# Side-chain swaps in a nanobody against a GIY-YIG domain protein

A tryptophan near the target's C-terminus offers a broad aromatic surface to a binder. The target is a GIY-YIG domain-containing protein from Pseudomonadota, and the binder is a 113-residue nanobody. Every structure and binding effect here is a computed estimate, not a measurement.

Target sequence: MGIERIYFVYLLASRPFGTLYVGVTNDLIARSYDHRTGAIPGFTKKYGVHRLVWFEQHSSIETAMLREKRIKRWRREWKFNLIENTNRHWEDYYPRLLEAGWFAVRDSVGR

Starting nanobody: EVQLVESGGGVVQPGGSLRLSCVASRITISNYLMAWYRQTPGNQRDWLATILSGGSTNYADSVKGRFTVSRDNAKNTVYLQMNSLRPEDTALYYCRDILQDYWGQGTLVTVSS

Numbering is sequential along each chain, with no antibody scheme. Each variant makes one swap in the running best, initially the starting nanobody, and is compared with it.

## Ser56Leu

What's the verdict on Ser56Leu?

Result: Neutral, with predicted binding about the same. In CDR2, serine only grazes the target's Glu4 and Ile6. Leucine packs against Ile6, but that hydrophobic contact apparently adds little. Serine stays.

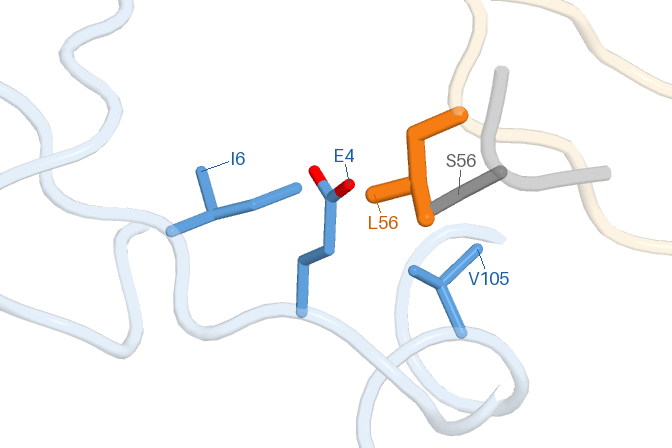
Ser56Leu, with the old side chain gray, the new one orange, and target residues Glu4, Ile6 and Val105 blue. Here and below, any dashes link polar atoms that lie close in one sampled model; the text goes by what most predictions agree on, which may be fewer bonds.

## Asp101Trp

True or false: Asp101Trp weakens binding.

Result: True, it is predicted to weaken. This CDR3 aspartate brushes the target's Arg96, whereas the tryptophan variant cannot be placed reliably. A small acidic group may suit that positive neighbour better than a bulky ring.

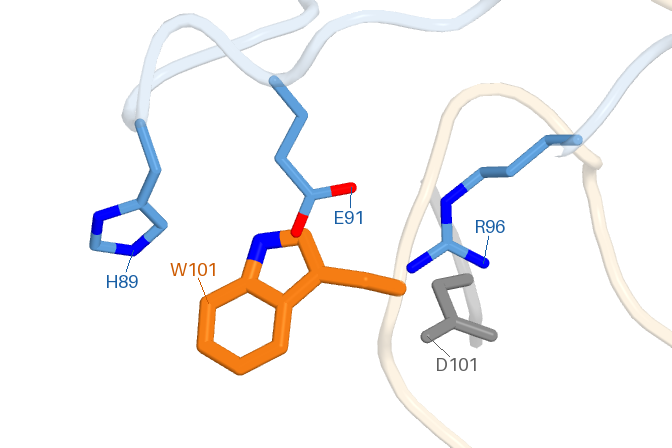
Asp101Trp beside target His89, Glu91 and Arg96.

## Leu33Tyr

Evaluate Leu33Tyr: better binder, worse binder, or equivalent?

Result: Better, as modelled. Leucine in CDR1 rests against the target's Trp102. Tyrosine keeps that contact, reaches Phe55 and hydrogen-bonds to Gln57, so its ring and hydroxyl both seem useful. The binder's CDR3 gains contacts with target Arg96 but loses a bond to Thr86. This becomes the running best.

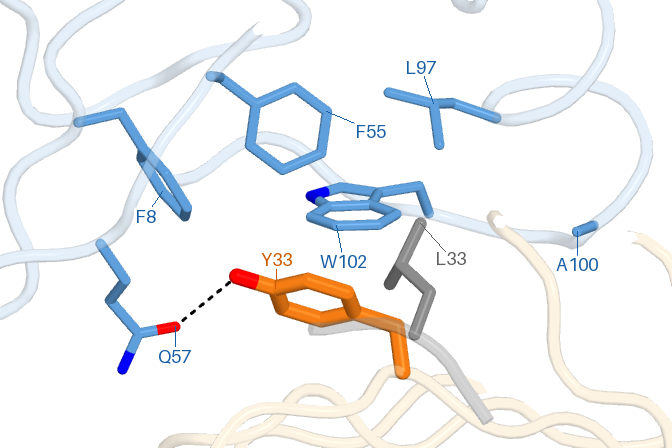
Leu33Tyr among target Phe55, Gln57 and Trp102.

## Arg96Ser

I need a binder at least as good as the running best. Does Arg96Ser clear that bar?

Result: No, it is predicted to fall far short. The binder's Arg96, in CDR3, forms a salt bridge with target Glu99 and lies against the target's own Arg96, despite their like charges. Serine has neither the charge nor the reach for that bridge, and no dependable pose emerges.

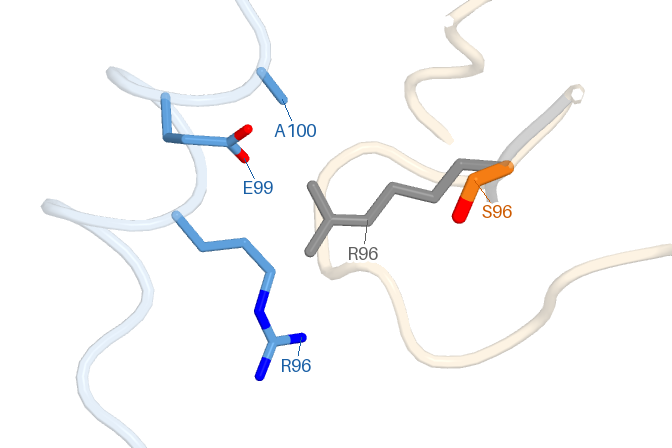
Arg96Ser laid onto the earlier pose, with target Arg96, Glu99 and Ala100.

## Gly55Asn

Does Gly55Asn make this a weaker binder?

Result: No, a stronger one is predicted. This CDR2 glycine has no consistent target contact, and asparagine merely skims the target's Glu4, so the contacts do not explain the gain. Asn55 is carried forward.

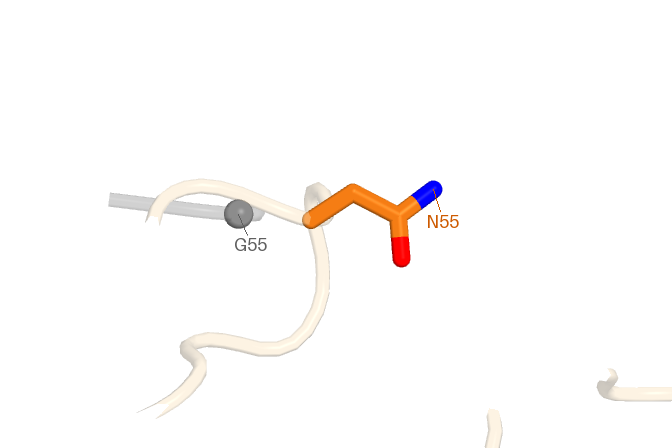
Gly55Asn, with no target residue close enough to draw.

## Asn58Gly

Rate Asn58Gly as a modification to binding.

Result: Beneficial, by prediction. Asparagine in CDR2 hydrogen-bonds to the target's Gly101 backbone and packs against Phe103, while glycine only grazes Ala104 and Val105. However, the binder's Thr50 and Leu52 now pack against Val105, suggesting that removing the side chain lets the loops settle together. Hydrogen bonds to target Gln57 also rearrange. Gly58 joins the running best.

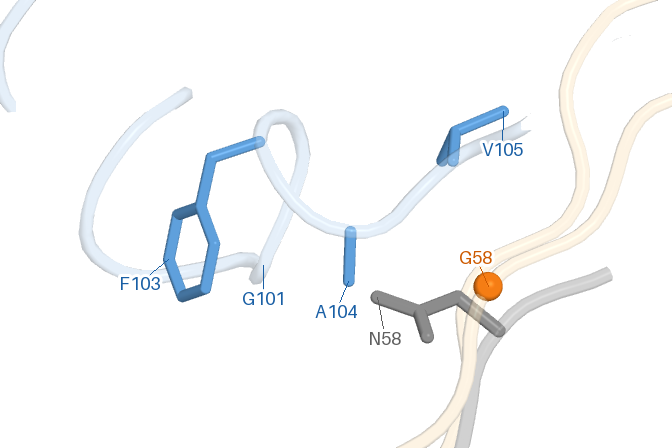
Asn58Gly near target Gly101, Phe103, Ala104 and Val105.

## Leu99Val

What's the verdict on Leu99Val?

Result: Unfavourable, with much weaker predicted binding. Both CDR3 residues contact the target's Phe55 and Tyr93 and bond through their backbone to its Arg96. Yet binder Tyr37 loses target Glu99, and binder Thr57 loses its backbone bond with Arg106. The shorter valine may seat the nanobody differently.

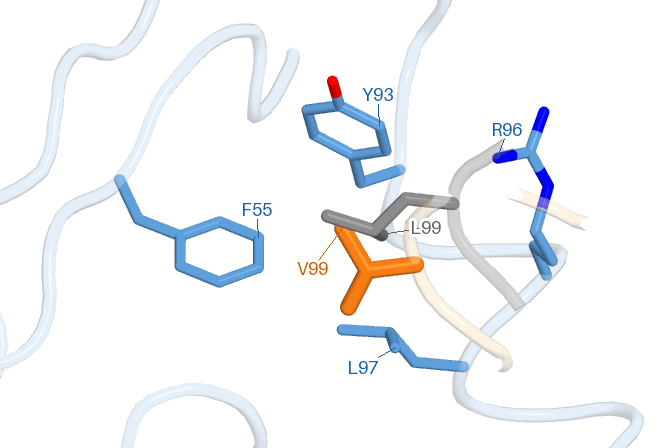
Leu99Val facing target Phe55, Tyr93, Arg96 and Leu97.

## Arg96Gln

True or false: Arg96Gln weakens binding.

Result: True, and the predicted loss is large. Glutamine makes no lasting contact, the salt bridge to target Glu99 disappears, and the pose shifts. Together with the serine variant, this suggests that polarity cannot replace arginine's charge and length.

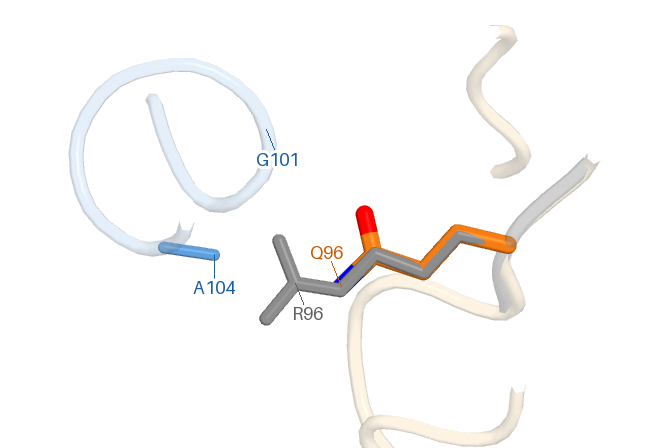
Arg96Gln, with the old binder laid onto the new pose near target Gly101 and Ala104.

## Tyr33Met

Evaluate Tyr33Met: better, worse, or equivalent?

Result: Far worse, as modelled. Methionine touches the target's Leu97 and Trp102, but gives up tyrosine's Phe55 packing and its hydrogen bond, now to the Gln57 backbone. A flexible hydrophobic chain seems a poor substitute for the ring and hydroxyl.

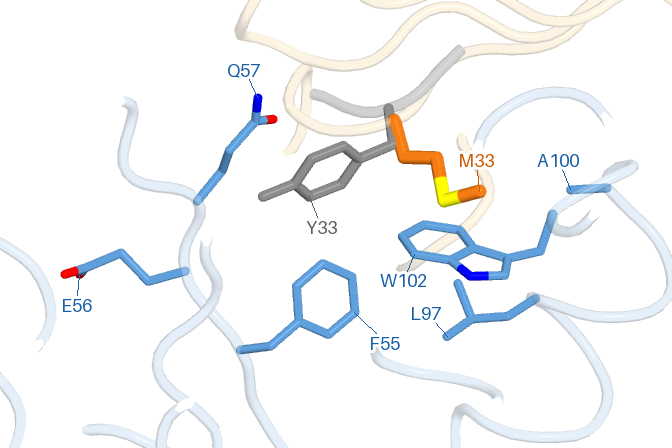
Tyr33Met among target Phe55, Gln57, Leu97 and Trp102.

## Ile98Leu

Does Ile98Leu at least match the running best?

Result: No, it is predicted to fall short. Leucine keeps this CDR3 position's backbone bond to target Arg96 and its packing against Ala100, but no longer packs against the arginine. Binder Asp101 also approaches the like-charged target Glu91. Isoleucine's branching probably fits this helix surface better.

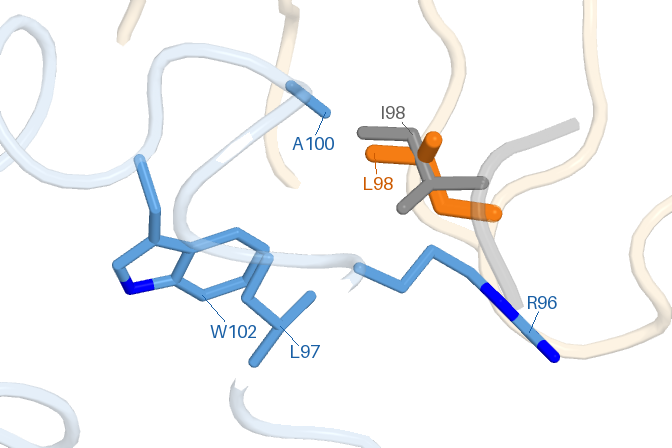
Ile98Leu beside target Arg96, Leu97 and Ala100.

## Gly58Lys

Does Gly58Lys make this a weaker binder?

Result: Yes, weaker binding is predicted. Lysine only brushes the target's Gly101, Trp102 and Val105, while the binder's Thr50 and Leu52 lose their packing against Val105. As with asparagine, a side chain here appears to hold the loops apart.

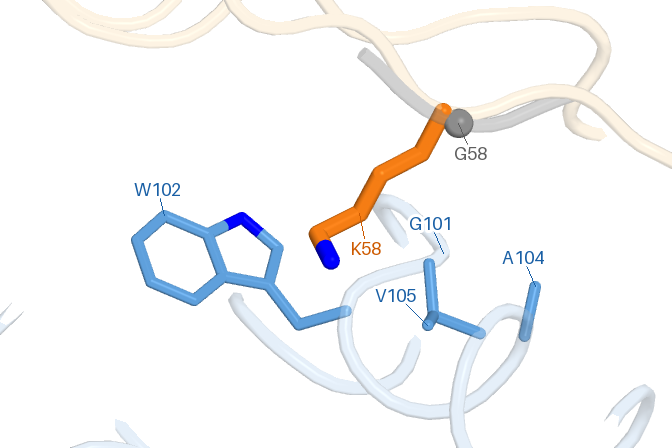
Gly58Lys near target Gly101, Trp102, Ala104 and Val105.

## Leu99Ser

Rate Leu99Ser as a modification to binding.

Result: Very harmful, by prediction. Serine bonds through its backbone to the target's Tyr93 and Arg96, but leucine's packing against Phe55 and Tyr93 is gone. Binder Tyr33 also loses Trp102. This aromatic patch seems to need a hydrophobic group of leucine's size.

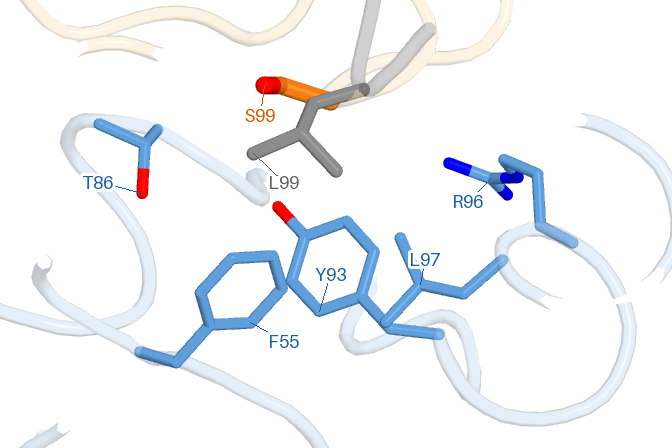
Leu99Ser facing target Phe55, Tyr93 and Arg96.

## Tyr33Ile

What's the verdict on Tyr33Ile?

Result: Unfavourable, with a large predicted loss. Isoleucine retains the target's Phe55 but loses Trp102 and the bond to Gln57. It is probably too compact to span both aromatic residues.

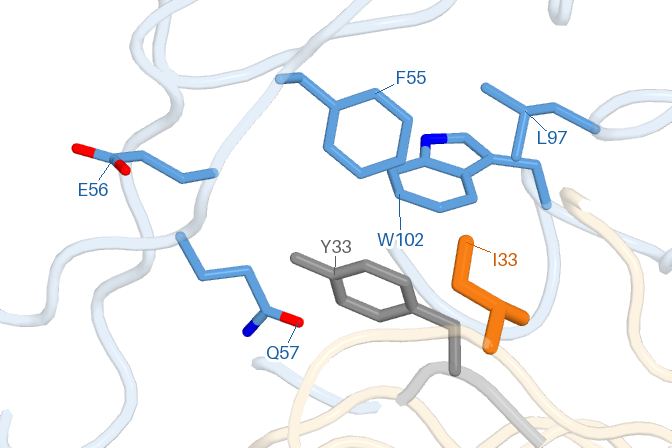
Tyr33Ile among target Phe55, Gln57 and Trp102.

## Gly54Leu

True or false: Gly54Leu weakens binding.

Result: False, predicted binding barely shifts. Where this CDR2 glycine has no regular contact, leucine packs against the target's Gln57, His58 and Ser59 and adds a backbone bond to Gln57. Binder Tyr37 loses its packing against target Glu99, perhaps offsetting those gains. Glycine stays.

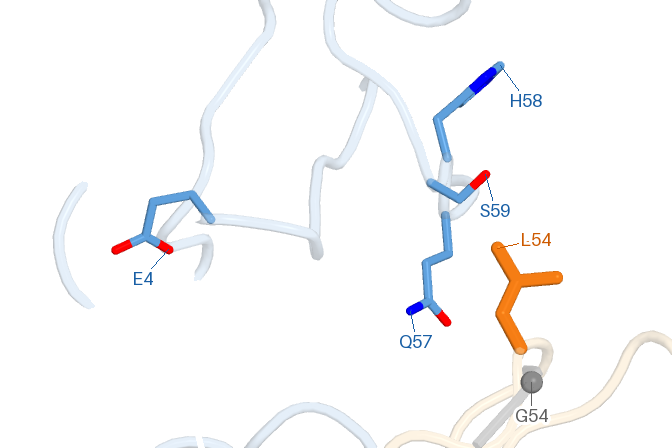
Gly54Leu beside target Gln57, His58 and Ser59.

## Ser56Asn

Evaluate Ser56Asn: better, worse, or equivalent?

Result: Equivalent, as modelled. Serine by now packs against the target's Ile6, and asparagine does likewise while adding a hydrogen bond to Gln57. That bond may simply replace one with water. Serine is kept.

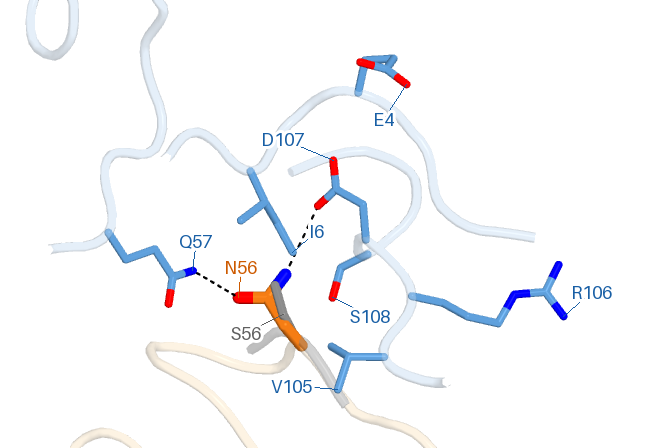
Ser56Asn near target Ile6, Gln57 and Val105.

## Leu52Tyr

Is Leu52Tyr at least as good as the running best?

Result: No, it is predicted to be far weaker. Leucine in CDR2 packs against the target's Trp102 and Val105. Tyrosine keeps only Trp102, and binder Thr50 loses Val105 too. The larger ring probably crowds this hydrophobic spot.

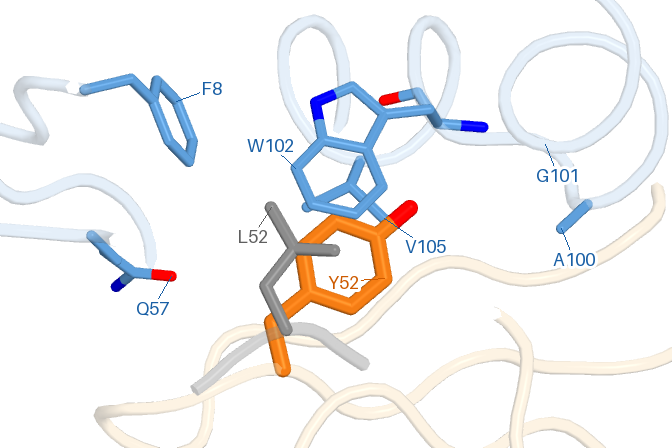
Leu52Tyr beside target Trp102 and Val105.

## Ser53Thr

Does Ser53Thr make this a weaker binder?

Result: No, predicted binding is essentially unchanged. Threonine preserves this CDR2 position's backbone bond to target Gln57 and adds one from its hydroxyl, to no evident benefit. Serine remains.

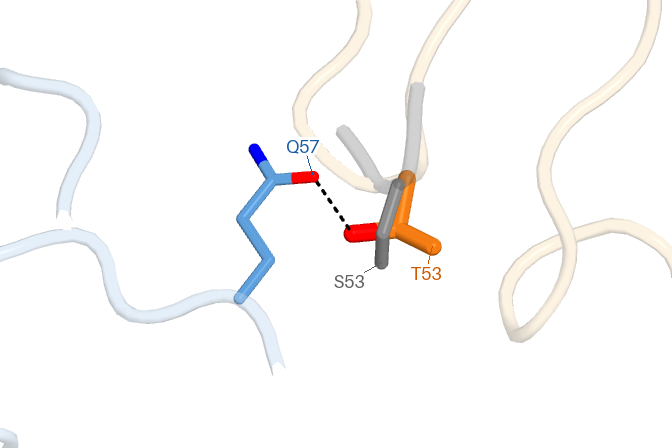
Ser53Thr next to target Gln57.

## Tyr33Ala

Rate Tyr33Ala as a modification to binding.

Result: Very harmful, by prediction. Alanine maintains none of tyrosine's contacts with the target's Phe55, Trp102 and Gln57. Its methyl group likely leaves a gap in the interface.

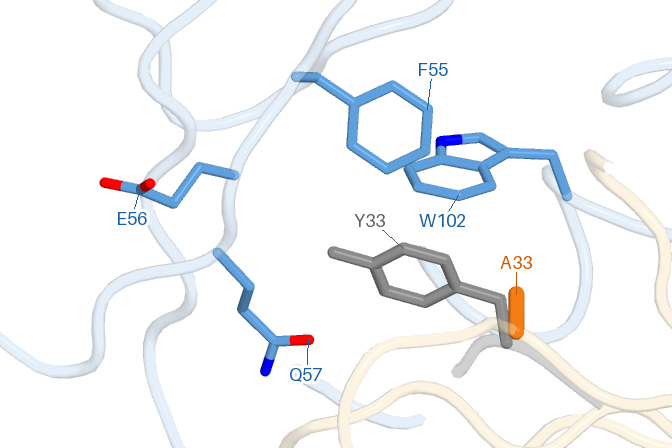
Tyr33Ala among target Phe55, Gln57 and Trp102.

## Tyr33Asn

What's the verdict on Tyr33Asn?

Result: Unfavourable, with much weaker predicted binding. Asparagine touches the target's Trp102 but misses Phe55 and Gln57. Its amide can form hydrogen bonds, but seemingly lacks the reach of tyrosine's hydroxyl.

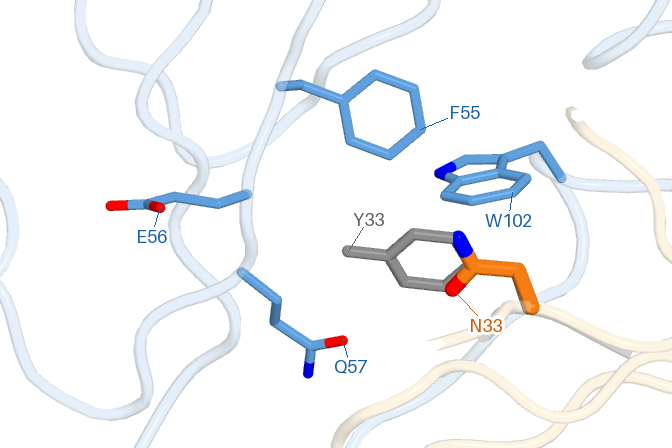
Tyr33Asn among target Phe55, Gln57 and Trp102.

## What this target wants from a binder

The best design overall carries Leu33Tyr/Gly55Asn/Asn58Gly. It is predicted to bind far better than the starting nanobody, with a confidently modelled interface.

Final nanobody: EVQLVESGGGVVQPGGSLRLSCVASRITISNYYMAWYRQTPGNQRDWLATILSGNSTGYADSVKGRFTVSRDNAKNTVYLQMNSLRPEDTALYYCRDILQDYWGQGTLVTVSS

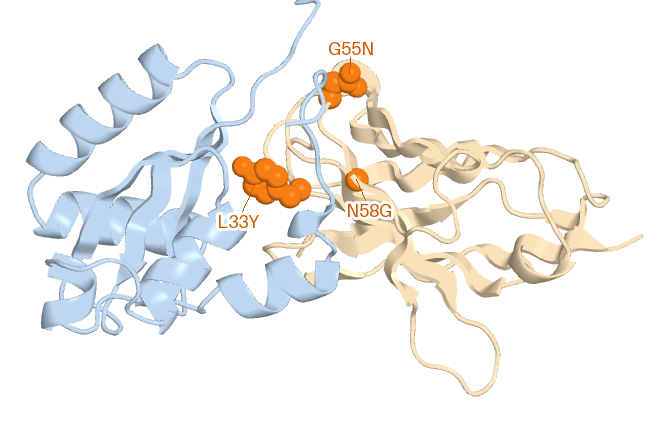
The final complex, with the target pale blue, the binder pale orange and the changed side chains as orange spheres.

The predictions favour tyrosine at binder position 33, the only residue tried that spans the target's Phe55 and Trp102 while bonding to Gln57. In CDR3, they favour arginine at 96 for target Glu99, isoleucine at 98 against target Arg96 and Ala100, leucine at 99 against Phe55 and Tyr93, and aspartate over tryptophan at 101.

In CDR2, they favour leucine at 52 and glycine at 58, which together appear to allow packing against target Val105, and asparagine at 55 for reasons that remain unclear. Positions 53, 54 and 56 tolerate the swaps tried, but their extra contacts bring no predicted gain. The binder's framework Tyr37 and Trp47, never varied, contact target Glu99 and Ala100 respectively.

The changes to avoid, on these predictions, are smaller side chains at 33 or 99, loss of the charge at 96, altered branching at 98, and added bulk at 52, 58 or 101.